The target is an ASCH domain-containing protein from an unclassified Aureimonas.

Target sequence: MKPVPPKSLVVRSPWVELLMTGEKTWELRTKPTNVRGAVGLIRAGSGLIVGEAKLVDVVGPLDEGSLRSAKNLHRADDIEAIVRNRWLYGWVFEGARCYVEAVRYRHPPGAVVWVRTEPSP

Starting minibinder: QSKWSAEELLYWFGEVAKESKDPSKARRLLEYLIEVIQNIPYYEKDNRGMSAEQFVKAVYNSIDEEDQ

A model of the two together, with the target as the first chain:
Amino acid sequence: MKPVPPKSLVVRSPWVELLMTGEKTWELRTKPTNVRGAVGLIRAGSGLIVGEAKLVDVVGPLDEGSLRSAKNLHRADDIEAIVRNRWLYGWVFEGARCYVEAVRYRHPPGAVVWVRTEPSP
Amino acid sequence: QSKWSAEELLYWFGEVAKESKDPSKARRLLEYLIEVIQNIPYYEKDNRGMSAEQFVKAVYNSIDEEDQ
């Protein structure tokens, strides 16, 4: 089994699949983050780390014009919903890959966004 | 088939936020409220066996670990 990054991000479908293929490079969130480097990608609700990518930058806050111009990066169609939900920060990912075999992990109680996925001894 | 209700979650998000001695942390807890209530099945699956109360308290306790 290959090692996974020590931190993983919980992402709902279909967005996690789009990140893993590299079709989506901007994951839209309500807040910036200082996390950088390799990040595991957890399919929300699955108990599985399904891939990884490198978090290289955070952009924002984005206005509506910037969101419309960046649709090929974030891959969301409903710009008005993005603005209503205040998903105005793009977490910028590079080098995404899908794992051939998804990795089971134990979900820490109460984790919503970030999960420490370093294996226990 | 979720076992948590939006009403239970709303109640416990409110109660935990009201009891908090850290206004910044309470605000961050409430920022999760909309996401959780709109997507209950995902969070319930990831937190198998927890009541809504246990989950919200766990979220509160986890807030300072990663983003600071």
């Amino acid at each position: 089994m290959k090692p996974v990054p020590p931190k993983s991000l919980v992402v709902r479908s279909p967005w996690v699949e789009l990140l893993m293929t590299g079709e989506k490079t901007w994951e839209l969130r309500t807040k910036p983050t200082n996390v950088r480097g390799a990040v595991g990608l957890i399919r929300a609700g699955s108990g599985l780390i399904v891939g990884e990518a490198k978090l290289v930058d955070v952009v924002g806050p984005l206005d509506e014009g910037s969101l419309r111009s960046a649709k090929n990066l974030h891959r969301a169609d409903d710009i008005e919903a993005i603005v209503r939900n205040r998903w105005l920060y793009g977490w910028v990912f590079e080098g995404a890959r899908c794992y051939v075999e998804a990795v089971r992990y134990r979900h820490p109680p109460g984790a919503v966004v970030w999960v420490r996925t370093e294996p226990s001894p | 088939q979720s076992k948590w209700s939006a009403e239970e979650l709303l109640y416990w998000f409110g109660e935990v936020a009201k009891e908090s001695k850290d206004p910044s942390k309470a605000r961050r807890l409430l920022e999760y409220l909309i996401e959780v209530i709109q997507n209950i099945p995902y969070y319930e699956k990831d937190n198998r066996g927890m009541s809504a109360e246990q989950f919200v308290k766990a979220v509160y306790n986890s807030i300072d670990e990663e983003d600071q």

Every structure and every shift in binding described here is computed rather than measured.

What happens when the binder takes Tyr43 to Gly and Phe55 to Trp? Tyr43 rests against target Val112, and Phe55 against target Gly110.

Result: Predicted affinity decreases sharply, and the candidate cannot be placed reliably on the target. Glycine may weaken the helix and tryptophan may crowd the target loop, but their effects cannot be separated.

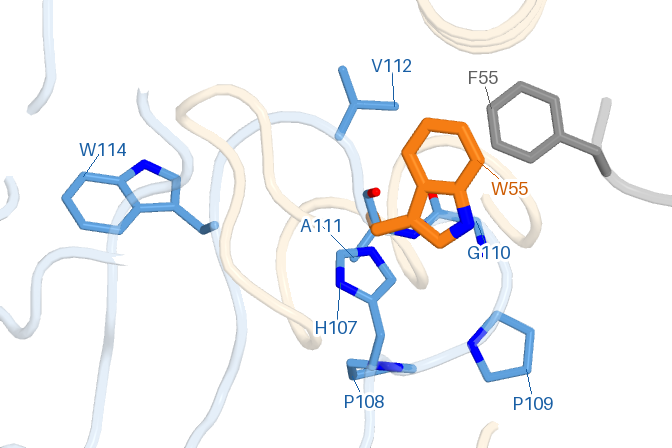
Phe55 to Trp is overlaid on the earlier pose near target Gly110 and Val112, with the old side chain gray, the new one orange and target residues blue. Here and below, any dashes link polar atoms that lie close in one sampled model; a bond that most other predictions lack is treated as absent in the text.

What about Glu31 to Arg with Ala58 to Val? Glu31 forms a salt bridge with target Lys31, while Ala58 lies against target Pro109.

Result: There is a large decrease in predicted affinity, with no dependable pose. Arginine may repel the lysine, and branched valine suits a helix less well than alanine.

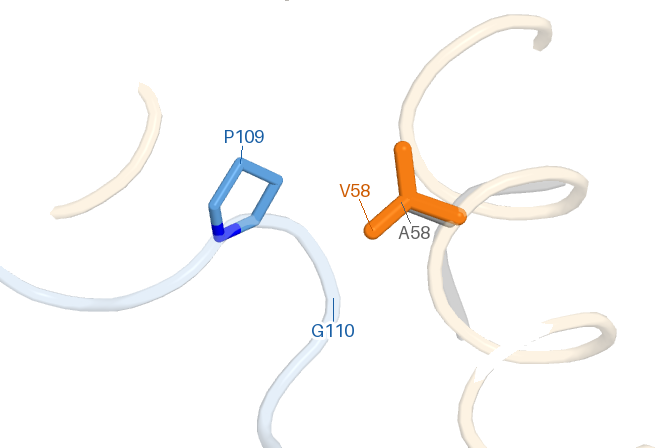
Ala58 to Val is overlaid on the earlier pose beside target Pro109 and Gly110.

How does Ala58 to Thr fare alongside Glu65 to Gln? The alanine meets target Pro109, and the glutamate grazes target Arg116.

Result: Predicted affinity falls steeply and the binding mode is uncertain. Threonine branches like valine, so the spot beside target Pro109 may need something smaller.

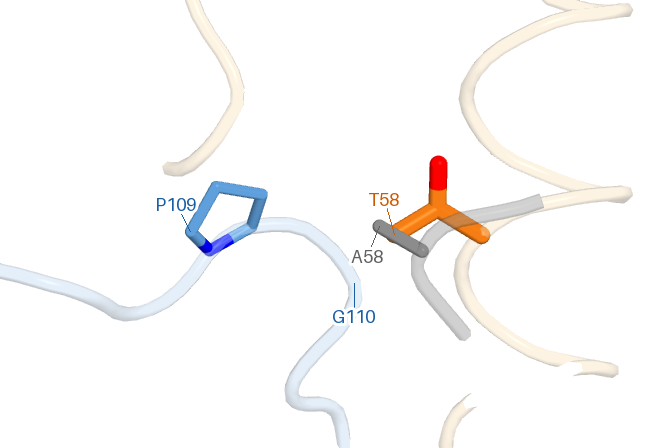
Ala58 to Thr appears with target Pro109 and Gly110.

What follows from Ser24 to Asp and Asp46 to Tyr? Ser24 has no steady target contact. Asp46 hydrogen-bonds to the backbone of target Gly45 and touches target His107.

Result: The decrease in predicted affinity is large, and no clear pose emerges. Replacing a compact hydrogen-bond acceptor with a bulky ring is the likelier cause.

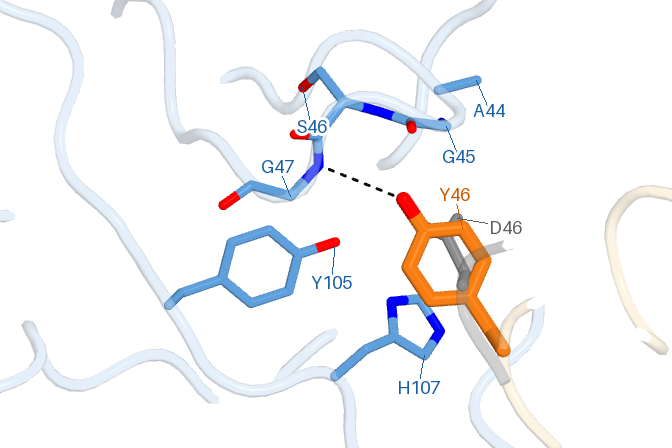
Asp46 to Tyr appears near target Gly45 and His107.

What do Lys45 to Glu and Ala58 to Pro do? The old residues touch target Gly45 and Pro109, respectively.

Result: Predicted affinity decreases greatly, leaving the interface unresolved. Proline probably disrupts the binder's third helix, though the charge reversal may contribute.

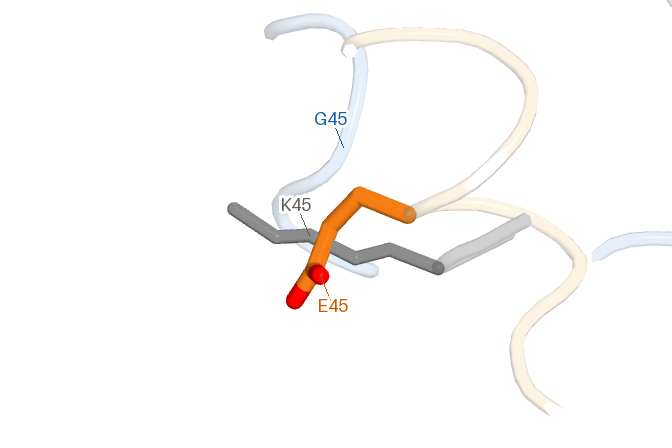
Lys45 to Glu is shown beside target Gly45.

How about Asp46 to Asn with Phe55 to Arg? Asp46 contacts target Gly45 and His107, and Phe55 covers target Gly110.

Result: This candidate loses much of its predicted affinity and has no trustworthy pose. Arginine may be a poor substitute for a nonpolar ring, or the aspartate's charge may matter.

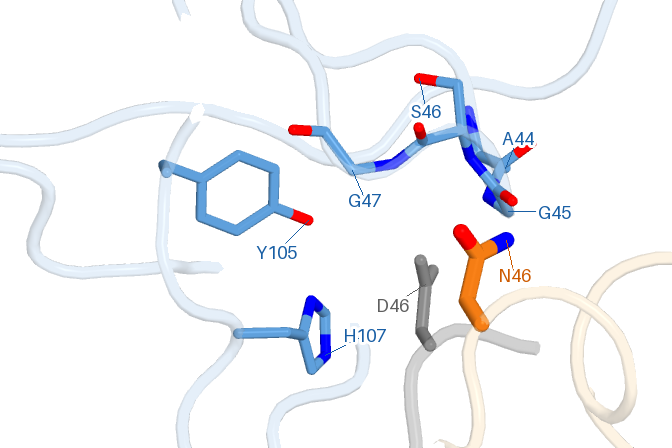
Asp46 to Asn is overlaid on the earlier pose near target Gly45 and His107.

What comes of Asn39 to Asp and Ser62 to Asn? Asn39 hydrogen-bonds to target Arg12, while Ser62 brushes target Gly110.

Result: Predicted affinity increases, making this the best design so far. Asp39 only grazes target Arg12, and Asn62 skims target Pro109 through Ala111. Binder Glu35 and Val36 gain contact with target Val112, and binder Gln38 with target Trp87, while binder Glu31 loses its salt bridge. The benefit may come from this repacking.

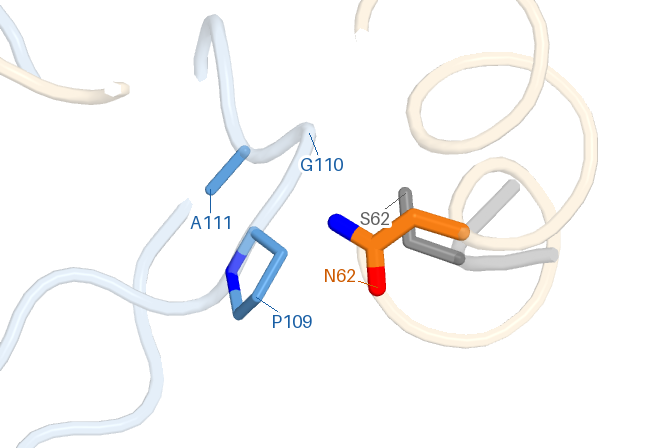
Ser62 to Asn appears beside target Pro109, Gly110 and Ala111.

What if Glu35 to Trp, Tyr42 to Ile and Ala58 to Ile come together? Glu35 forms a salt bridge with target Arg12, Tyr42 lies against target Arg12, Ala44 and Gly45, and Ala58 meets target Pro109.

Result: A steep decrease in predicted affinity follows, without a reliable pose. Losing the salt bridge and placing another branched residue at binder position 58 are both plausible causes.

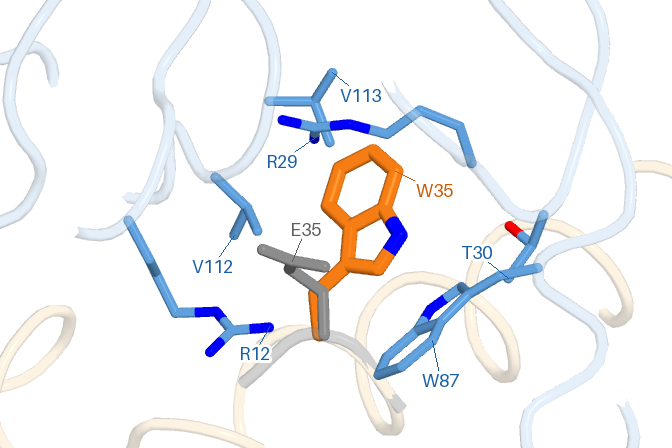
Glu35 to Trp is overlaid on the earlier pose near target Arg12, Trp87 and Val112.

How does the binder respond to Glu31 to Asp, Tyr42 to Asp and Asn62 to Leu? Glu31 grazes target Thr30 and Lys31, Tyr42 covers target Arg12, Ala44 and Gly45, and Asn62 skims the loop around target Gly110.

Result: Predicted affinity drops heavily, and placement is uncertain. Aspartate probably cannot replace the ring's packing, and two new aspartates may destabilize the second helix.

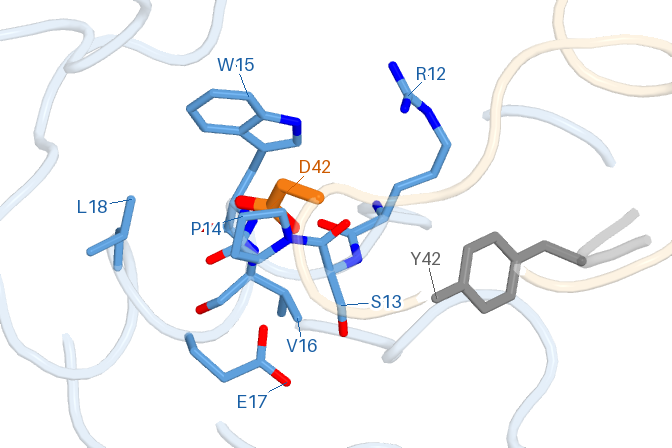
Tyr42 to Asp is overlaid on the earlier pose with target Arg12 through Leu18.

What is the effect of Glu31 to Phe and Glu66 to Gln? Glu31 lightly contacts target Thr30 and Lys31. Glu66 hydrogen-bonds to target Lys7 and the target backbone from Val112 to Trp114.

Result: Predicted affinity increases, and both changes carry forward. Phe31 rests on target Lys31. Gln66 loses the bond to target Lys7, keeps the others and adds packing against target Ala111. Its amide can both donate and accept hydrogen bonds, which may suit exposed backbone, though either change could be responsible.

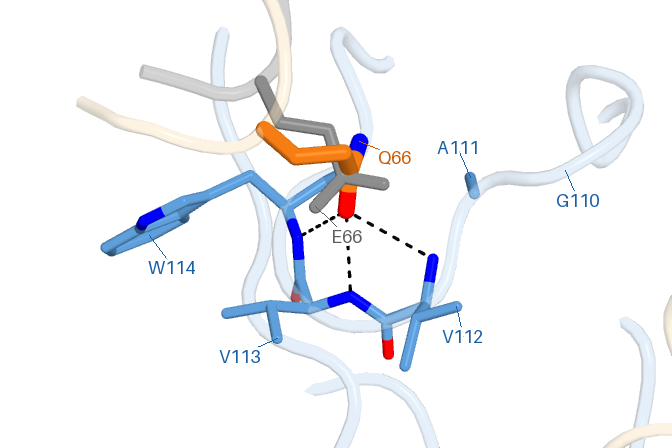
Glu66 to Gln is shown along target Gly110 through Trp114.

What about returning Phe31 to Glu while changing Ile34 to Leu? Phe31 leans on target Lys31, and Ile34 just reaches target Asn85.

Result: Predicted affinity is essentially unchanged, so neither change is kept. Glu31 regains its salt bridge with target Lys31, and Leu34 has no steady contact. Charge pairing and packing may serve about equally at this lysine, pointing to Gln66 for the previous gain.

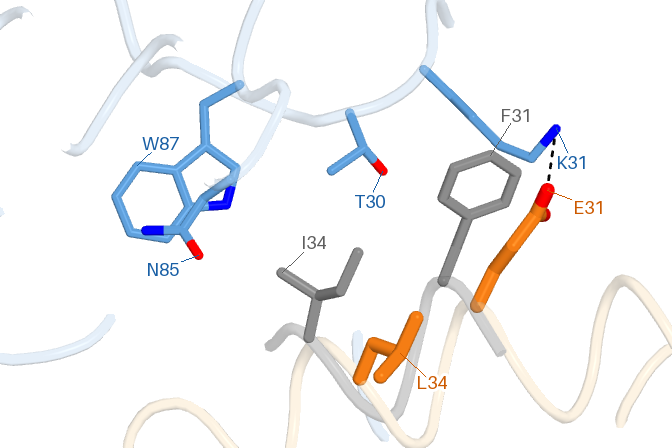
Phe31 to Glu and Ile34 to Leu appear with target Thr30, Lys31, Asn85 and Trp87.

How do Lys21 to Gly, Ile34 to Leu and Arg48 to Pro fare? Lys21 and Arg48 occupy binder loops without steady target contacts, while Ile34 grazes target Asn85.

Result: All three are kept, as predicted affinity increases. Only Leu34 reaches the target, brushing its Arg12. The pose shifts: binder Asp39 bonds to the backbone of target Gly45, binder Arg28 replaces Phe31 against target Lys31, and binder Tyr42 leaves target Arg12 and Ala44. Altered loop geometry may be responsible, since the changed residues' own contacts explain little.

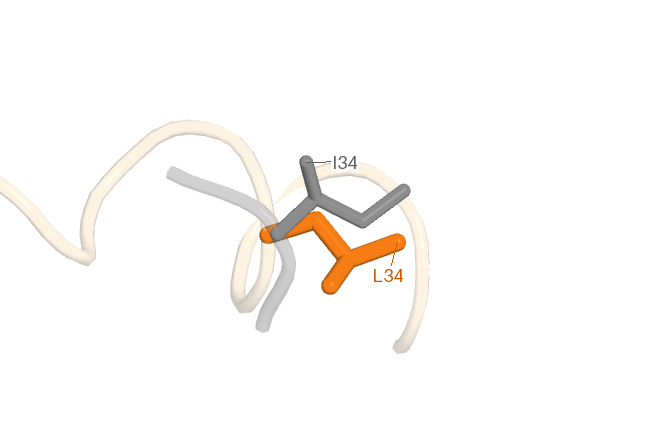
Ile34 to Leu is shown with the old binder overlaid on the new pose.

What happens with Leu34 to Asn and Asn62 to His? Leu34 brushes target Arg12, and Asn62 now hydrogen-bonds to the backbone of target Gly110.

Result: Predicted affinity decreases sharply, with no convincing pose. Histidine may fit poorly against the target loop, and asparagine at position 34 may weaken the binder's helix.

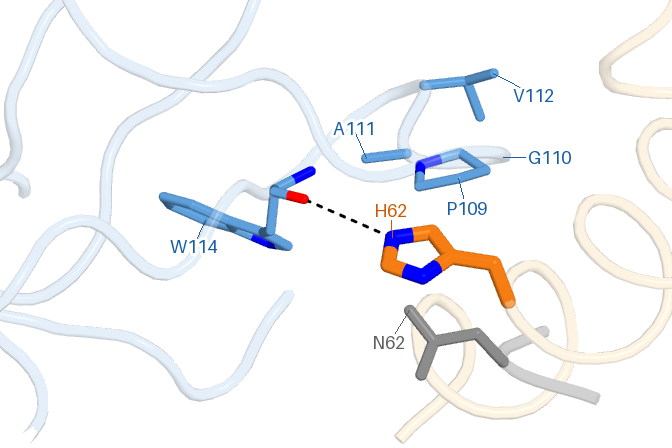
Asn62 to His appears near target Pro109, Gly110 and Ala111.

What do Tyr43 to Ile and Ala52 to Pro bring? Tyr43 now spans target His107 through Pro109 and bonds to the backbone of target Ala111. Ala52 has no steady target contact.

Result: An increase in predicted affinity makes this the best design so far. Ile43 touches only target His107. Binder Asp39 gains contact with that histidine, and binder Asp46 with target Arg106, although some other contacts are lost. A smaller hydrophobic side chain may let neighbors settle while retaining packing that glycine lacks, but Pro52 could also contribute.

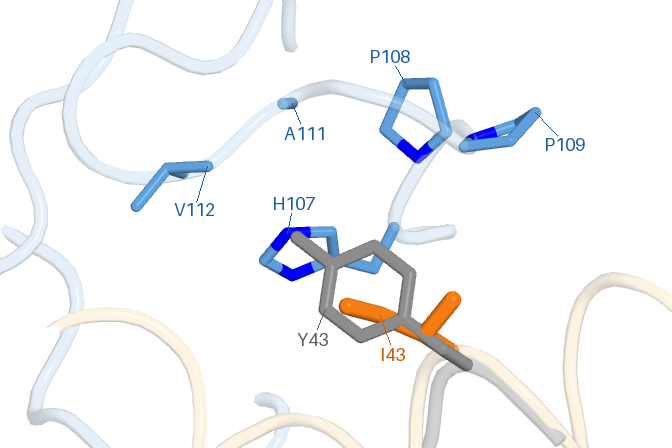
Tyr43 to Ile is shown with target His107, Pro108, Pro109 and Ala111.

How about Phe31 to Tyr with Gln38 to Leu? Phe31 grazes target Thr30, and Gln38 skims target Arg12, Ala44 and Gly45.

Result: Predicted affinity decreases. Tyr31 remains peripheral and Leu38 presses against target Arg12, while binder Val59 loses contact with target Val112. That loss may outweigh the new packing.

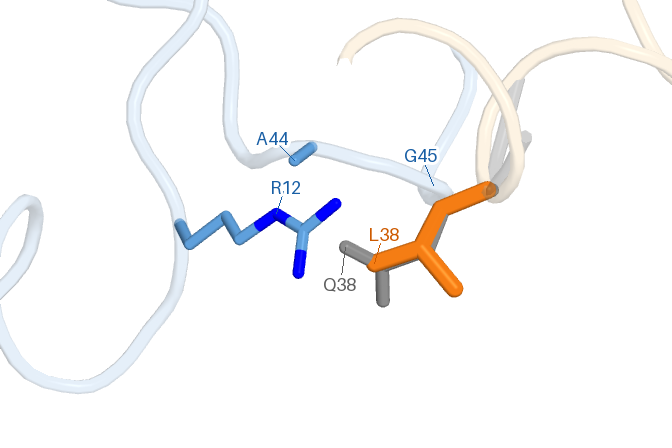
Gln38 to Leu appears beside target Arg12, Ala44 and Gly45.

What follows from Asn62 to Glu, Glu65 to Arg and Gln68 to Phe? Asn62 touches target Gly110, Glu65 forms a salt bridge with target Arg116, and Gln68 hydrogen-bonds to target Lys7, Thr33 and Asn34.

Result: Predicted affinity decreases greatly. In a shifted pose, Glu62 still touches target Gly110, Arg65 bonds to target Arg116 through its own backbone, and Phe68 lies against target Trp114. The new packing probably cannot repay the lost salt bridge and hydrogen bonds.

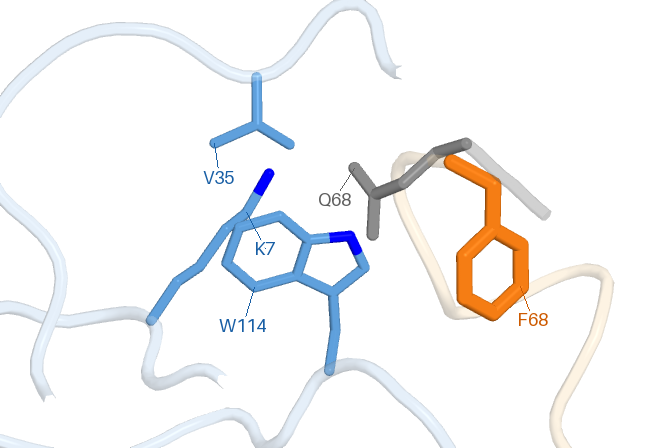
Gln68 to Phe is shown with target Lys7, Val35 and Trp114.

The best design overall carries Lys21 to Gly, Glu31 to Phe, Ile34 to Leu, Asn39 to Asp, Tyr43 to Ile, Arg48 to Pro, Ala52 to Pro, Ser62 to Asn and Glu66 to Gln. Its predicted affinity is far above that of the start, and its interface is modelled with confidence.

Final sequence: QSKWSAEELLYWFGEVAKESGDPSKARRLLFYLLEVIQDIPYIEKDNPGMSPEQFVKAVYNNIDEQDQ

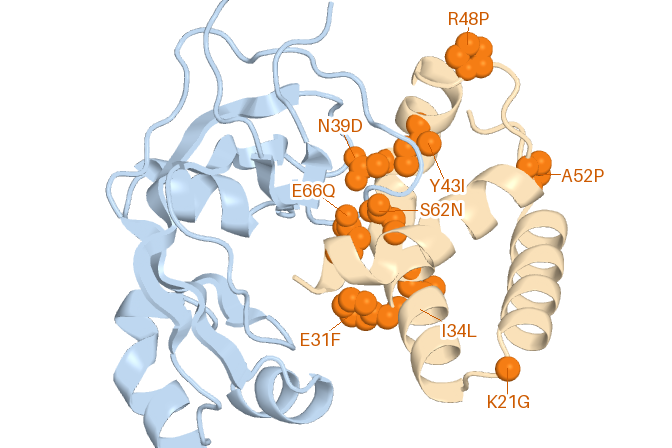
The final complex shows the target in pale blue and the binder in pale orange, with side chains that differ from the start as orange spheres.

The predictions favor a binder that follows the target from Arg106 to Trp114 with nonpolar packing and backbone hydrogen bonds. Binder Tyr32, Val36 and Val59 gather around target Val112, binder Ile43 meets target His107, and binder Met50 and the small Ala58 rest on target Pro109. Polar binder residues Asp46, Asn47 and Gln66 bond to this stretch's backbone, while the binder's compact Asn62 fits against target Gly110.

Elsewhere, the favored binder uses Asp39 and aromatic Tyr42 to engage target Gly45 and Ser46, glutamates at 35 and 65 to pair with target Arg12 and Arg116, and polar Gln68 to reach target Lys7. Binder position 31 appears to tolerate either glutamate or phenylalanine.

Because the changes came in groups, individual preferences remain inferences. Within that limit, the predictions argue against branched residues or proline at binder position 58, glycine at 43, anything larger than asparagine at 62, replacing Tyr42 or Phe55, and giving up the acidic side chains at 35, 46 and 65.